The target is an anti-sigma factor antagonist from Paenibacillaceae.

Target sequence (residues written without a prefix): MFTYRLELIGQQITVYCEGDIDIDAGDTFEEQLEPELSEASNIILNLGAVQFVDSSGIGLLIKLVQDLQEQERQVWIEQTQPEVMEVFQLLQLDEILGKDTFR

Starting antibody Fv (heavy chain H: and light chain L:, each numbered sequentially): VH: EVQLVQSGAEVKKPGSSVKVSCKASGGSFRLSLISWVRQAPGQGLEWMGVIFAVTGAANYAQKFQGRVTITADESTSTAYMELSSLRSEDTAVYYCARENLVYPDEFSWGQGTLVTVSS VL: NFMLTQPHSVSESPGKTVTISCTRSSGNIRSYPVQWYQQRPGSAPTTVIYENSKRPSGVPDRFSGSIDSSSNSASLTISGLKTEDEADYYCQSTENPLKNYVFGGGTKLTVL

The predicted pose of the binder on its target:
């Protein structure tokens, strides 16, 4: 089950993501998380407590990051665990989302 | 509606290669995962490999490693599968299938391409 | 690598309900989405269920999909069977979006 908490520091929101980003996370992303980011100019997605992603979860992440980038917001992804990073590397997500997005 | 149109049937000799095309129309090609799947006469579906269209990242079933190459051309919205060192057991209908990571309802199958390997 | 196991055949009368099982040999069935494909004789497969339980546009609501974690299986249920439902049905899953795509062996549905 996917959950998150927000931390606001100045003009930056950090999203501490927890659990699995998978087929079941869609409503949480679209109905809860995305509306809460509508005013933020700098967004950090912290994946340190995310153990697993599937193809649906990858799609949710791509859509979120690209929508924010199209709105000219700064988005970074941090603390991705090795197993999850392996999936991101297999798909070459840094080519899609920008190499500086992953730090 | 998402459509996949494949190239026509081919007759090949053992030891040769075949390259099948799969042209997509409708929907978004860029974030597509395109699989190649074959079906020998009277048999089930067998996955051969997949490509992520935008990056060209590909992976192949172990059975086909070294004989199959899957590519994609974003400018023409076309994926290709090339199978080399053909043998009679490769006689099958070859399908492409498309899914999209962001729009999961954009799912489709090509019409199939019969490849016959005979001497 | 993992396998997906389906019954070889099932049969049922028009108007009745049939359920086709798809059991995953290793890994958790819930971890990766399951698709179901219908293939009528002489035709390409078509998608009847994606992401475990969702129907593409144009697929009747008498087709439904489900997941059972306790048996590590997926199921395709077809209610109100029609003679046009007679086909081969395949389940499919993966280990990740670019790795180890696996089809079940297929189930021949006969409507008698």
């Amino acid at each position: 089950m996917f959950t998150y908490r927000l931390e606001l520091i100045g003009q930056q929101i950090t999203v501490y993501c927890e659990g699995d980003i998978d087929i079941d996370a869609g409503d949480t992303f679209e109905e809860q998380l995305e509306p809460e980011l509508s005013e933020a100019s700098n967004i950090i997605l912290n994946l340190g407590a995310v153990q697993f992603v599937d193809s649906s979860g990858i799609g949710l992440l791509i859509k979120l990051v690209q929508d924010l980038q199209e709105q000219e917001r700064q988005v970074w992804i941090e603390q991705t665990q090795p197993e999850v990073m392996e999936v991101f590397q297999l798909l070459q997500l840094d080519e899609i989302l920008g190499k500086d997005t992953f730090r | 509606e998402v459509q996949l149109v494949q190239s026509g049937a081919e007759v090949k000799k053992p030891g040769s290669s075949v390259k099948v095309s799969c042209k997509a129309s409708g929907g978004s090609f860029r974030l597509s995962l395109i699989s190649w799947v074959r079906q020998a006469p009277g048999q089930g579906l067998e996955w051969m490999g997949v490509i992520f269209a935008v990056t060209g990242a590909a992976n192949y079933a172990q059975k086909f490693q070294g004989r199959v190459t899957i590519t994609a051309d974003e400018s023409t919205s076309t994926a290709y599968m090339e199978l080399s060192s053909l043998r009679s057991e490769d006689t099958a209908v070859y399908y492409c299938a498309r899914e999209n990571l962001v729009y999961p309802d954009e799912f489709s199958w090509g019409q199939g391409t019969l490849v016959t390997v005979s001497s | 690598n993992f396998m997906l196991t389906q019954p070889h055949s099932v049969s049922e009368s028009p108007g009745k309900t049939v359920t086709i099982s798809c059991t995953r040999s290793s890994g958790n069935i819930r971890s990766y989405p399951v698709q179901w494909y219908q293939q009528r004789p002489g035709s390409a497969p078509t998608t009847v269920i994606y992401e475990n339980s969702k129907r593409p546009s144009g697929v009747p609501d008498r087709f439904s999909g489900s997941i059972d974690s306790s048996s590590n299986s997926a199921s395709l249920t077809i209610s109100g069977l029609k003679t046009e439902d007679e086909a081969d049905y395949y389940c499919q899953s993966t280990e990740n979006p670019l790795k180890n795509y696996v089809f079940g062996g297929g189930t021949k549905l006969t409507v008698l």

Every structure and outcome here is a computer prediction, with nothing measured in a lab.

## Step 1: H:Ala58 and H:Asp105

Neither H:Ala58 in CDR-H2 nor H:Asp105 in CDR-H3 touches the target steadily. Is H:Ala58Lys with H:Asp105Glu a good idea or a bad one?

Prediction: A good idea. Computed affinity rises, and this becomes the running best. Neither new side chain makes steady contact, so the contacts leave the gain unexplained.

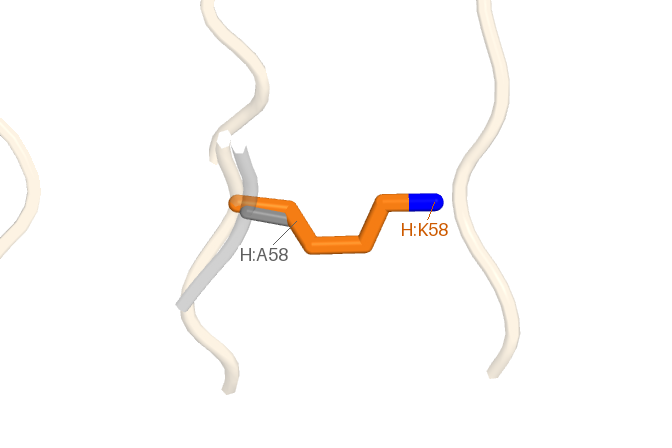
H:Ala58Lys, old side chain gray and new orange, with no target residue (blue elsewhere) near enough to draw. In every panel, a dashed line is a polar contact in that particular model; the discussion ignores those that don't recur across predictions.

## Step 2: H:Leu101 and L:Tyr32

H:Leu101 in CDR-H3 rests against the target's Ser55, and L:Tyr32 in CDR-L1 against Phe52. Say we introduce H:Leu101Ser and L:Tyr32Val: gain, loss or no real change?

Prediction: A large loss, with no reliable bound structure. Both side chains shrink, which may remove needed packing.

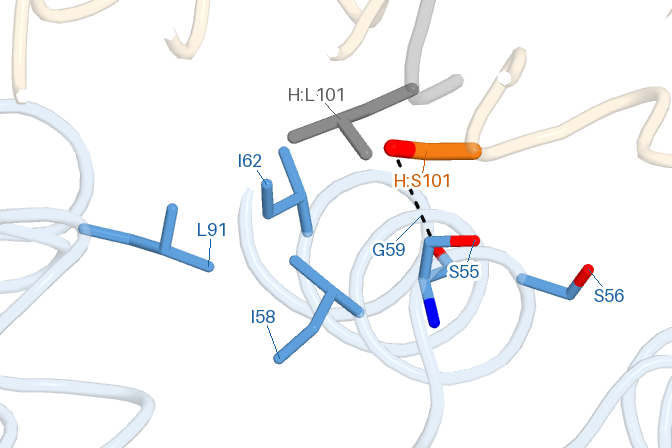
H:Leu101Ser near target Ser55, Ile58, Ile62 and Leu91.

## Step 3: L:Leu98

L:Leu98 in CDR-L3 lies against the target's helical Leu90 and Leu91. How does L:Leu98Phe bind compared with the running best?

Prediction: It is expected to bind more weakly. Phenylalanine still meets both leucines, but neighboring L:Pro97 loses Leu91. The ring may fit less comfortably in this design, though the contacts do not settle the cause.

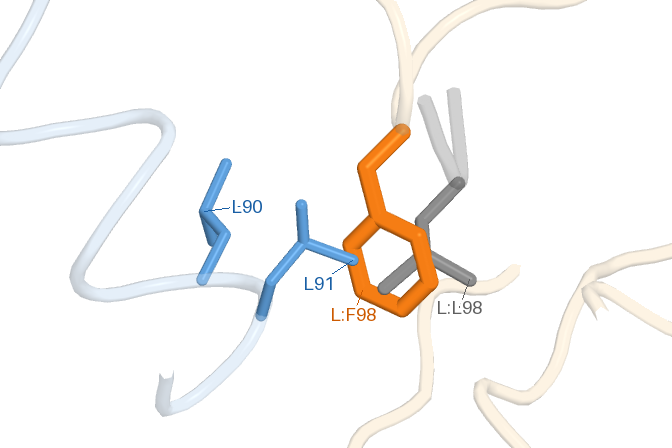
L:Leu98Phe beside target Leu90 and Leu91.

## Step 4: H:Leu101 and L:Leu98

H:Leu101 touches Ser55, while L:Leu98 covers Leu90 and Leu91. Does binding rise after H:Leu101Arg and L:Leu98Met?

Prediction: No, modelled binding falls sharply, and the antibody's placement becomes uncertain. A long, charged arginine may suit these largely nonpolar surroundings poorly, but methionine could contribute too.

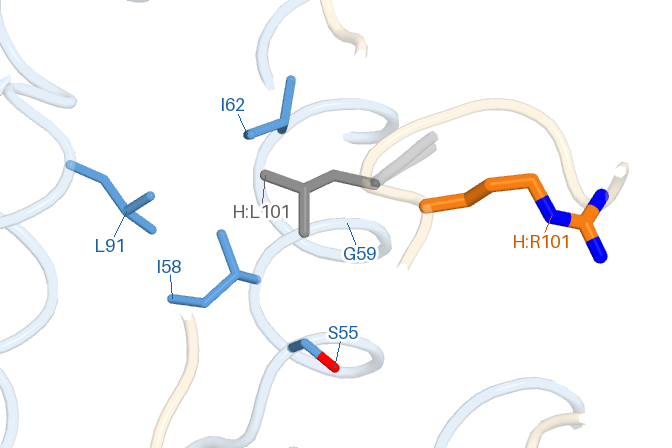
H:Leu101Arg, laid onto the earlier design's pose, near target Ser55, Ile58, Ile62 and Leu91.

## Step 5: H:Leu101 and H:Val102

In CDR-H3, H:Leu101 meets Ser55 and H:Val102 meets helical Ile62 and Lys63. Is H:Leu101Trp with H:Val102Leu a good idea or a bad one?

Prediction: A bad idea. Computed binding drops steeply, leaving no trustworthy complex. Both residues remain hydrophobic but grow, which suggests limited room against the helix.

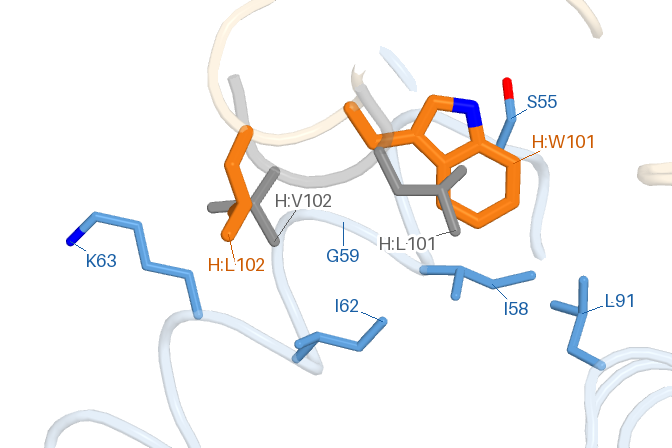
H:Leu101Trp and H:Val102Leu near target Ser55, Gly59, Ile62 and Lys63.

## Step 6: L:Ser31

L:Ser31 in CDR-L1 sits against Phe52 in a target loop. Say we make L:Ser31Arg: gain, loss or no real change?

Prediction: A gain, carried into the running best. Arginine keeps the Phe52 contact and forms a salt bridge with Asp20. Meanwhile, L:Lys99 reaches Leu90 and L:Pro97 leaves Val87. The likely benefit is a side chain long enough to lie along the ring while bringing positive charge to the acid.

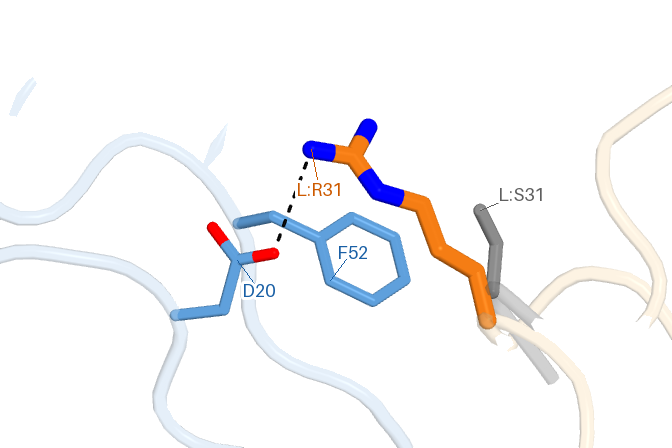
L:Ser31Arg with target Asp20 and Phe52.

## Step 7: L:Arg31

L:Arg31 now engages Asp20 and Phe52. How does L:Arg31Leu bind compared with the running best?

Prediction: Its modelled binding is weaker. Leucine retains Phe52 but cannot pair with Asp20, suggesting that the charge matters beyond packing alone.

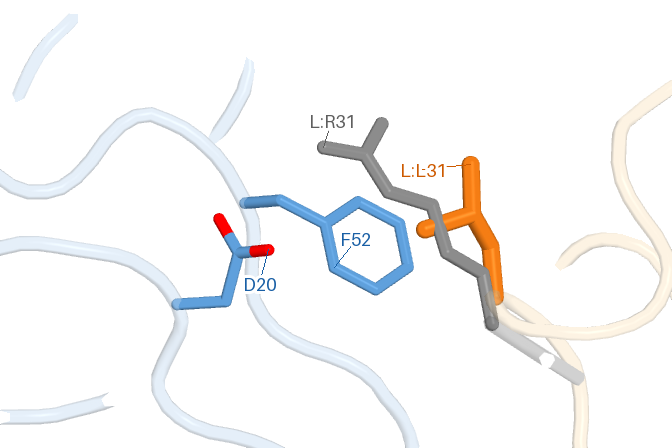
L:Arg31Leu with target Asp20 and Phe52.

## Step 8: H:Val102 and L:Tyr32

H:Val102 contacts Ile62 and Lys63, and L:Tyr32 contacts Phe52. Does binding rise after H:Val102Leu and L:Tyr32Trp?

Prediction: No, it is predicted to fall a long way. Both keep their partners and tryptophan adds Asp54, but L:Pro33 loses Asp54 and L:Lys99 loses Leu90. Extra bulk at either position may unsettle the fit.

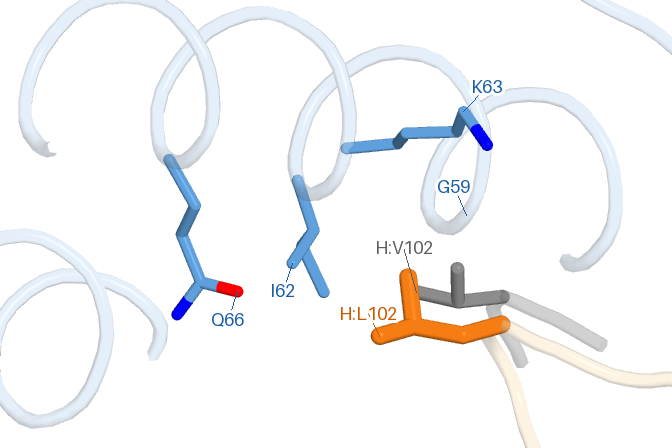
H:Val102Leu near target Gly59, Ile62, Lys63 and Gln66.

## Step 9: H:Phe52 and L:Leu98

H:Phe52 in CDR-H2 spans Leu91 and Ile96, while L:Leu98 meets Leu90 and Leu91. Is H:Phe52Leu with L:Leu98Phe a good idea or a bad one?

Prediction: Neither, really. Computed binding holds steady, and the running best stands. H:Leu52 keeps only Leu91, while L:Phe98 keeps both leucines. H:Leu101 trades Ser55 for Ile62, L:Pro97 trades Leu91 for Val87, and L:Lys99 leaves Leu90. Removing one ring may make room for the other, although the background has also changed since step 3.

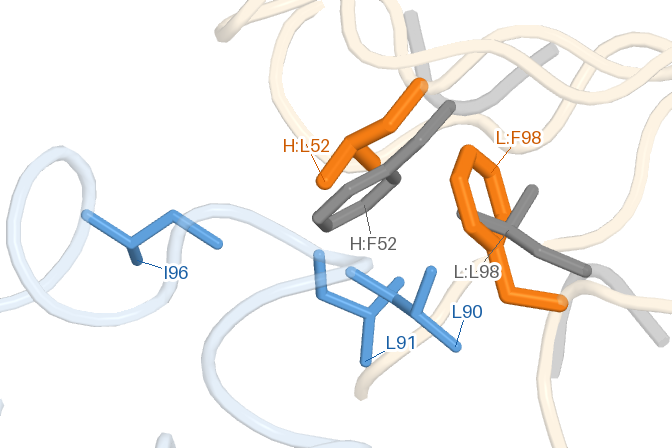
L:Leu98Phe and H:Phe52Leu around target Leu90, Leu91 and Ile96.

## Step 10: L:Tyr32 and L:Pro97

L:Tyr32 leans on Phe52, and L:Pro97 in CDR-L3 on Ser55 and Leu91. Say we introduce L:Tyr32Leu and L:Pro97Tyr: gain, loss or no real change?

Prediction: A loss. Leucine retains Phe52. The new tyrosine leaves Leu91, hydrogen-bonds to the backbone of Val53, Asp54 and Ser55, and also touches Ile58 and Val87. H:Ala57 gains Leu91, while L:Pro33 loses Asp54. Giving up proline's rigidity or the ring of L:Tyr32 may outweigh the added contacts.

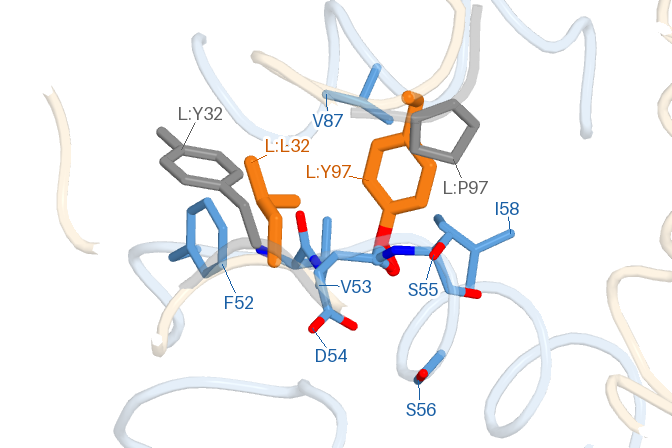
L:Pro97Tyr and L:Tyr32Leu near target Phe52, Val53, Asp54, Ser55 and Val87.

## Step 11: H:Phe52

H:Phe52 rests on Leu91 and Ile96. How does H:Phe52Leu alone bind compared with the running best?

Prediction: It is expected to bind about as well, and is not kept. Leucine only grazes those partners, and H:Leu101 shifts from Ser55 to Ile62. The ring appears dispensable, perhaps because nearby packing adjusts.

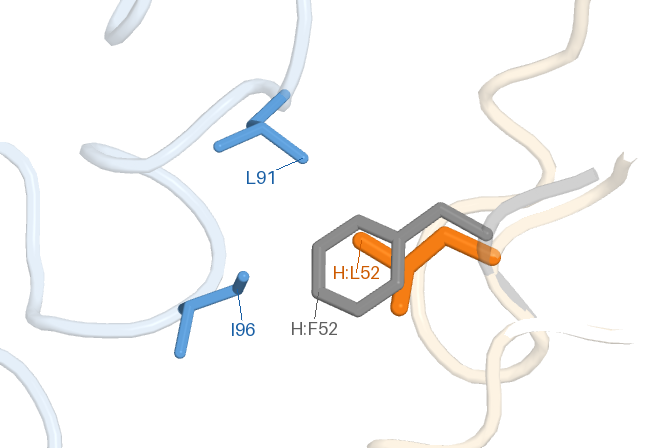
H:Phe52Leu beside target Leu91 and Ile96.

## Step 12: L:Asn52 and L:Asn96

L:Asn52 in CDR-L2 just brushes Ile23, as L:Asn96 in CDR-L3 does Val53 and Val87. Does binding rise after L:Asn52Ile and L:Asn96Val?

Prediction: No, modelled binding stays flat, so neither is kept. Isoleucine finds no steady partner, valine settles against Val87, and L:Pro33 loses Asp54. Hydrophobic residues at these margins seem to add little overall.

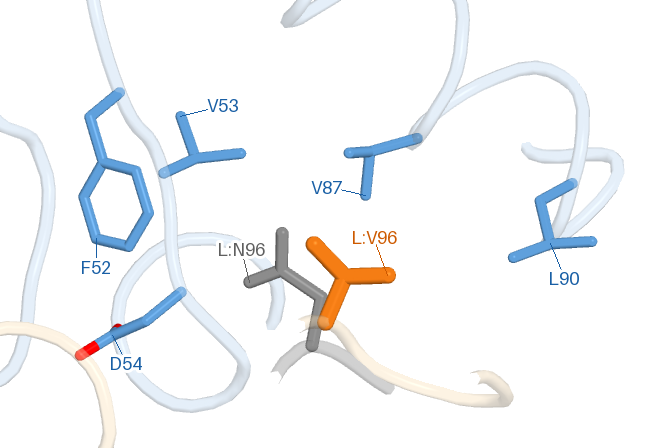
L:Asn96Val near target Val53, Asp54 and Val87.

## Step 13: L:Glu51 and L:Leu98

L:Glu51 in CDR-L2 touches Ile23 and hydrogen-bonds to Ser56, while L:Leu98 covers Leu90 and Leu91. Is L:Glu51Asp with L:Leu98Asp a good idea or a bad one?

Prediction: A bad idea, with far weaker computed binding. L:Asp51 keeps Ile23 but loses the hydrogen bond, and L:Asp98 merely skims Leu90. Contacts rearrange elsewhere, including losses at Ile96 and Gln92. Shorter reach toward Ser56 and a charge beside the leucines are both plausible causes.

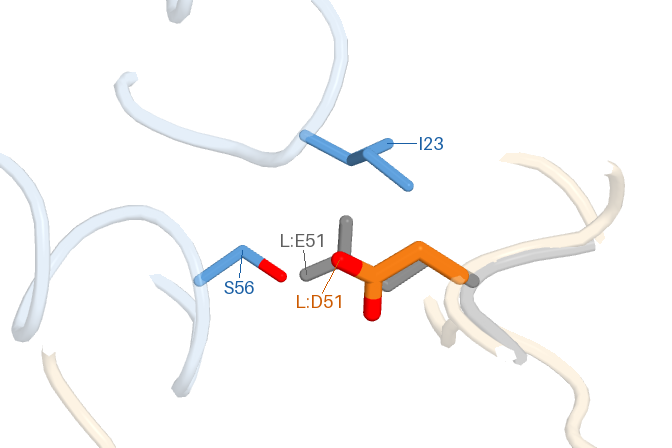
L:Glu51Asp with target Ile23 and Ser56.

## Step 14: L:Arg31 and L:Glu95

L:Arg31 engages Asp20 and Phe52, whereas L:Glu95 in CDR-L3 has no steady target partner. Say we make L:Arg31Tyr and L:Glu95Gly: gain, loss or no real change?

Prediction: A loss. Tyrosine keeps only Phe52, and glycine makes no steady contact. The missing salt bridge fits step 7, though glycine may also loosen its loop.

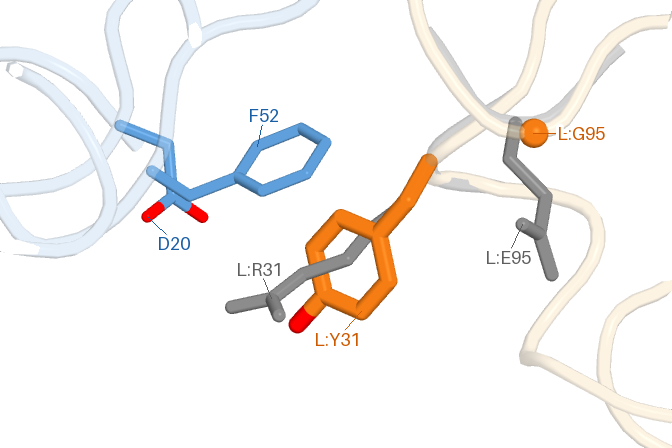
L:Arg31Tyr and L:Glu95Gly, with target Asp20 and Phe52.

## Step 15: H:Thr55 and L:Arg31

H:Thr55 in CDR-H2 hydrogen-bonds to Gln92 and lies against it and Ile96. L:Arg31 meets Asp20 and Phe52. How does H:Thr55Tyr with L:Arg31Val compare with the running best?

Prediction: It is expected to bind much more weakly. Tyrosine keeps both partners, bonding to Gln92 through backbone, and adds Glu95. Valine retains only Phe52. H:Val54 loses Ile96, L:Pro33 loses Asp54 and L:Lys99 loses Leu90. Tyrosine's bulk may compound the loss of the salt bridge.

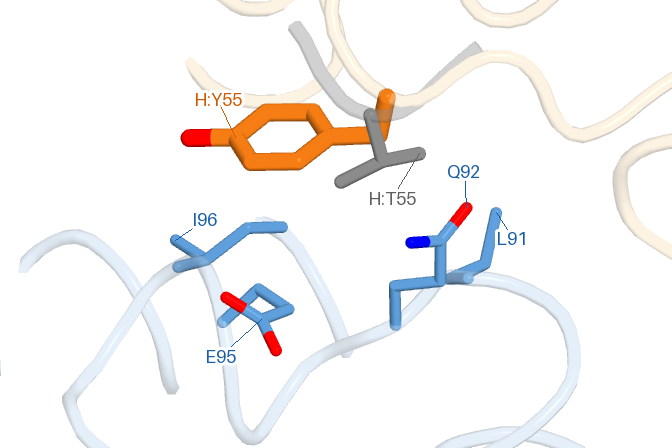
H:Thr55Tyr near target Leu91, Gln92, Glu95 and Ile96.

## Step 16: H:Leu31 and H:Phe107

H:Leu31 in CDR-H1 touches Ile96, while H:Phe107 in CDR-H3 has no steady target contact. Does binding rise after H:Leu31Phe and H:Phe107His?

Prediction: Yes, computed binding rises, and both join the running best. Phenylalanine spans Ile62 and Ile96, while histidine has no steady partner. H:Ala57 gains Leu91 and L:Lys99 leaves Leu90. A ring bridging the isoleucines plausibly helps, but its effect cannot be separated from histidine's.

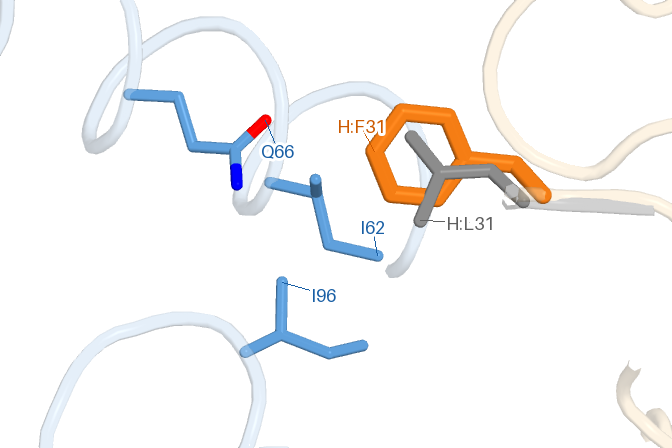
H:Leu31Phe near target Ile62, Gln66 and Ile96.

## Step 17: L:Tyr32

L:Tyr32 lies against the target's Phe52. Is L:Tyr32Phe a good idea or a bad one?

Prediction: Neither. Modelled binding holds steady, and tyrosine stays. Phenylalanine makes the same contact, so the hydroxyl seems to matter little.

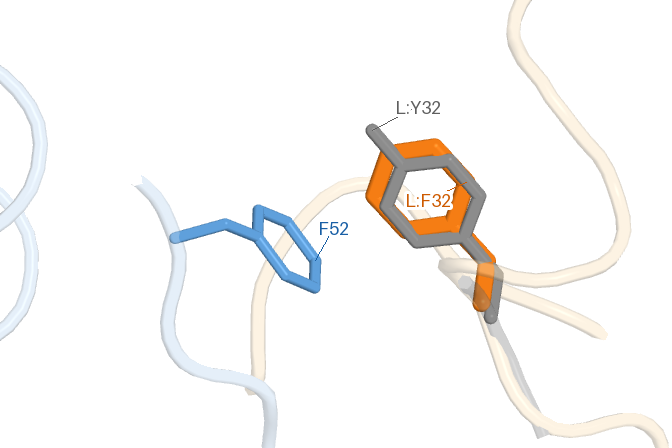
L:Tyr32Phe beside target Phe52.

## What the target wants

The overall best design carries H:Leu31Phe, H:Ala58Lys, H:Asp105Glu, H:Phe107His and L:Ser31Arg. It is predicted to bind far better than the start, with a confidently modelled interface.

Its sequence: VH: EVQLVQSGAEVKKPGSSVKVSCKASGGSFRFSLISWVRQAPGQGLEWMGVIFAVTGAKNYAQKFQGRVTITADESTSTAYMELSSLRSEDTAVYYCARENLVYPEEHSWGQGTLVTVSS VL: NFMLTQPHSVSESPGKTVTISCTRSSGNIRRYPVQWYQQRPGSAPTTVIYENSKRPSGVPDRFSGSIDSSSNSASLTISGLKTEDEADYYCQSTENPLKNYVFGGGTKLTVL

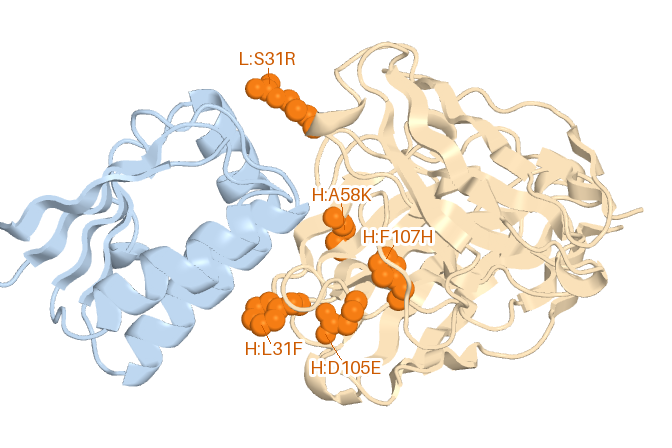
The final complex, target pale blue and binder pale orange, with side chains that differ from the start as orange spheres.

The predictions favor hydrophobic packing on the target's helices: H:Phe31 across Ile62 and Ile96, H:Leu101 and L:Pro97 at Ser55 and Leu91, H:Val102 at Ile62 and Lys63, and L:Leu98 at Leu90 and Leu91. CDR-H2 covers Leu91, Gln92 and Ile96, with H:Thr55 hydrogen-bonding to the Leu91 backbone and leucine a tolerated substitute for H:Phe52.

Around the target's loops, they favor a long, positive side chain, L:Arg31, for Asp20, which is the best-isolated preference. They also support an aromatic ring like L:Tyr32 against Phe52, and the reach of L:Glu51 past Ile23 to Ser56.

They discourage removing the salt bridge and, more tentatively because these mutations came in pairs, resizing H:Leu101, placing charge against the hydrophobic patch, or enlarging H:Thr55, H:Val102, L:Tyr32 or L:Pro97. Added contacts alone do not ensure better predicted binding.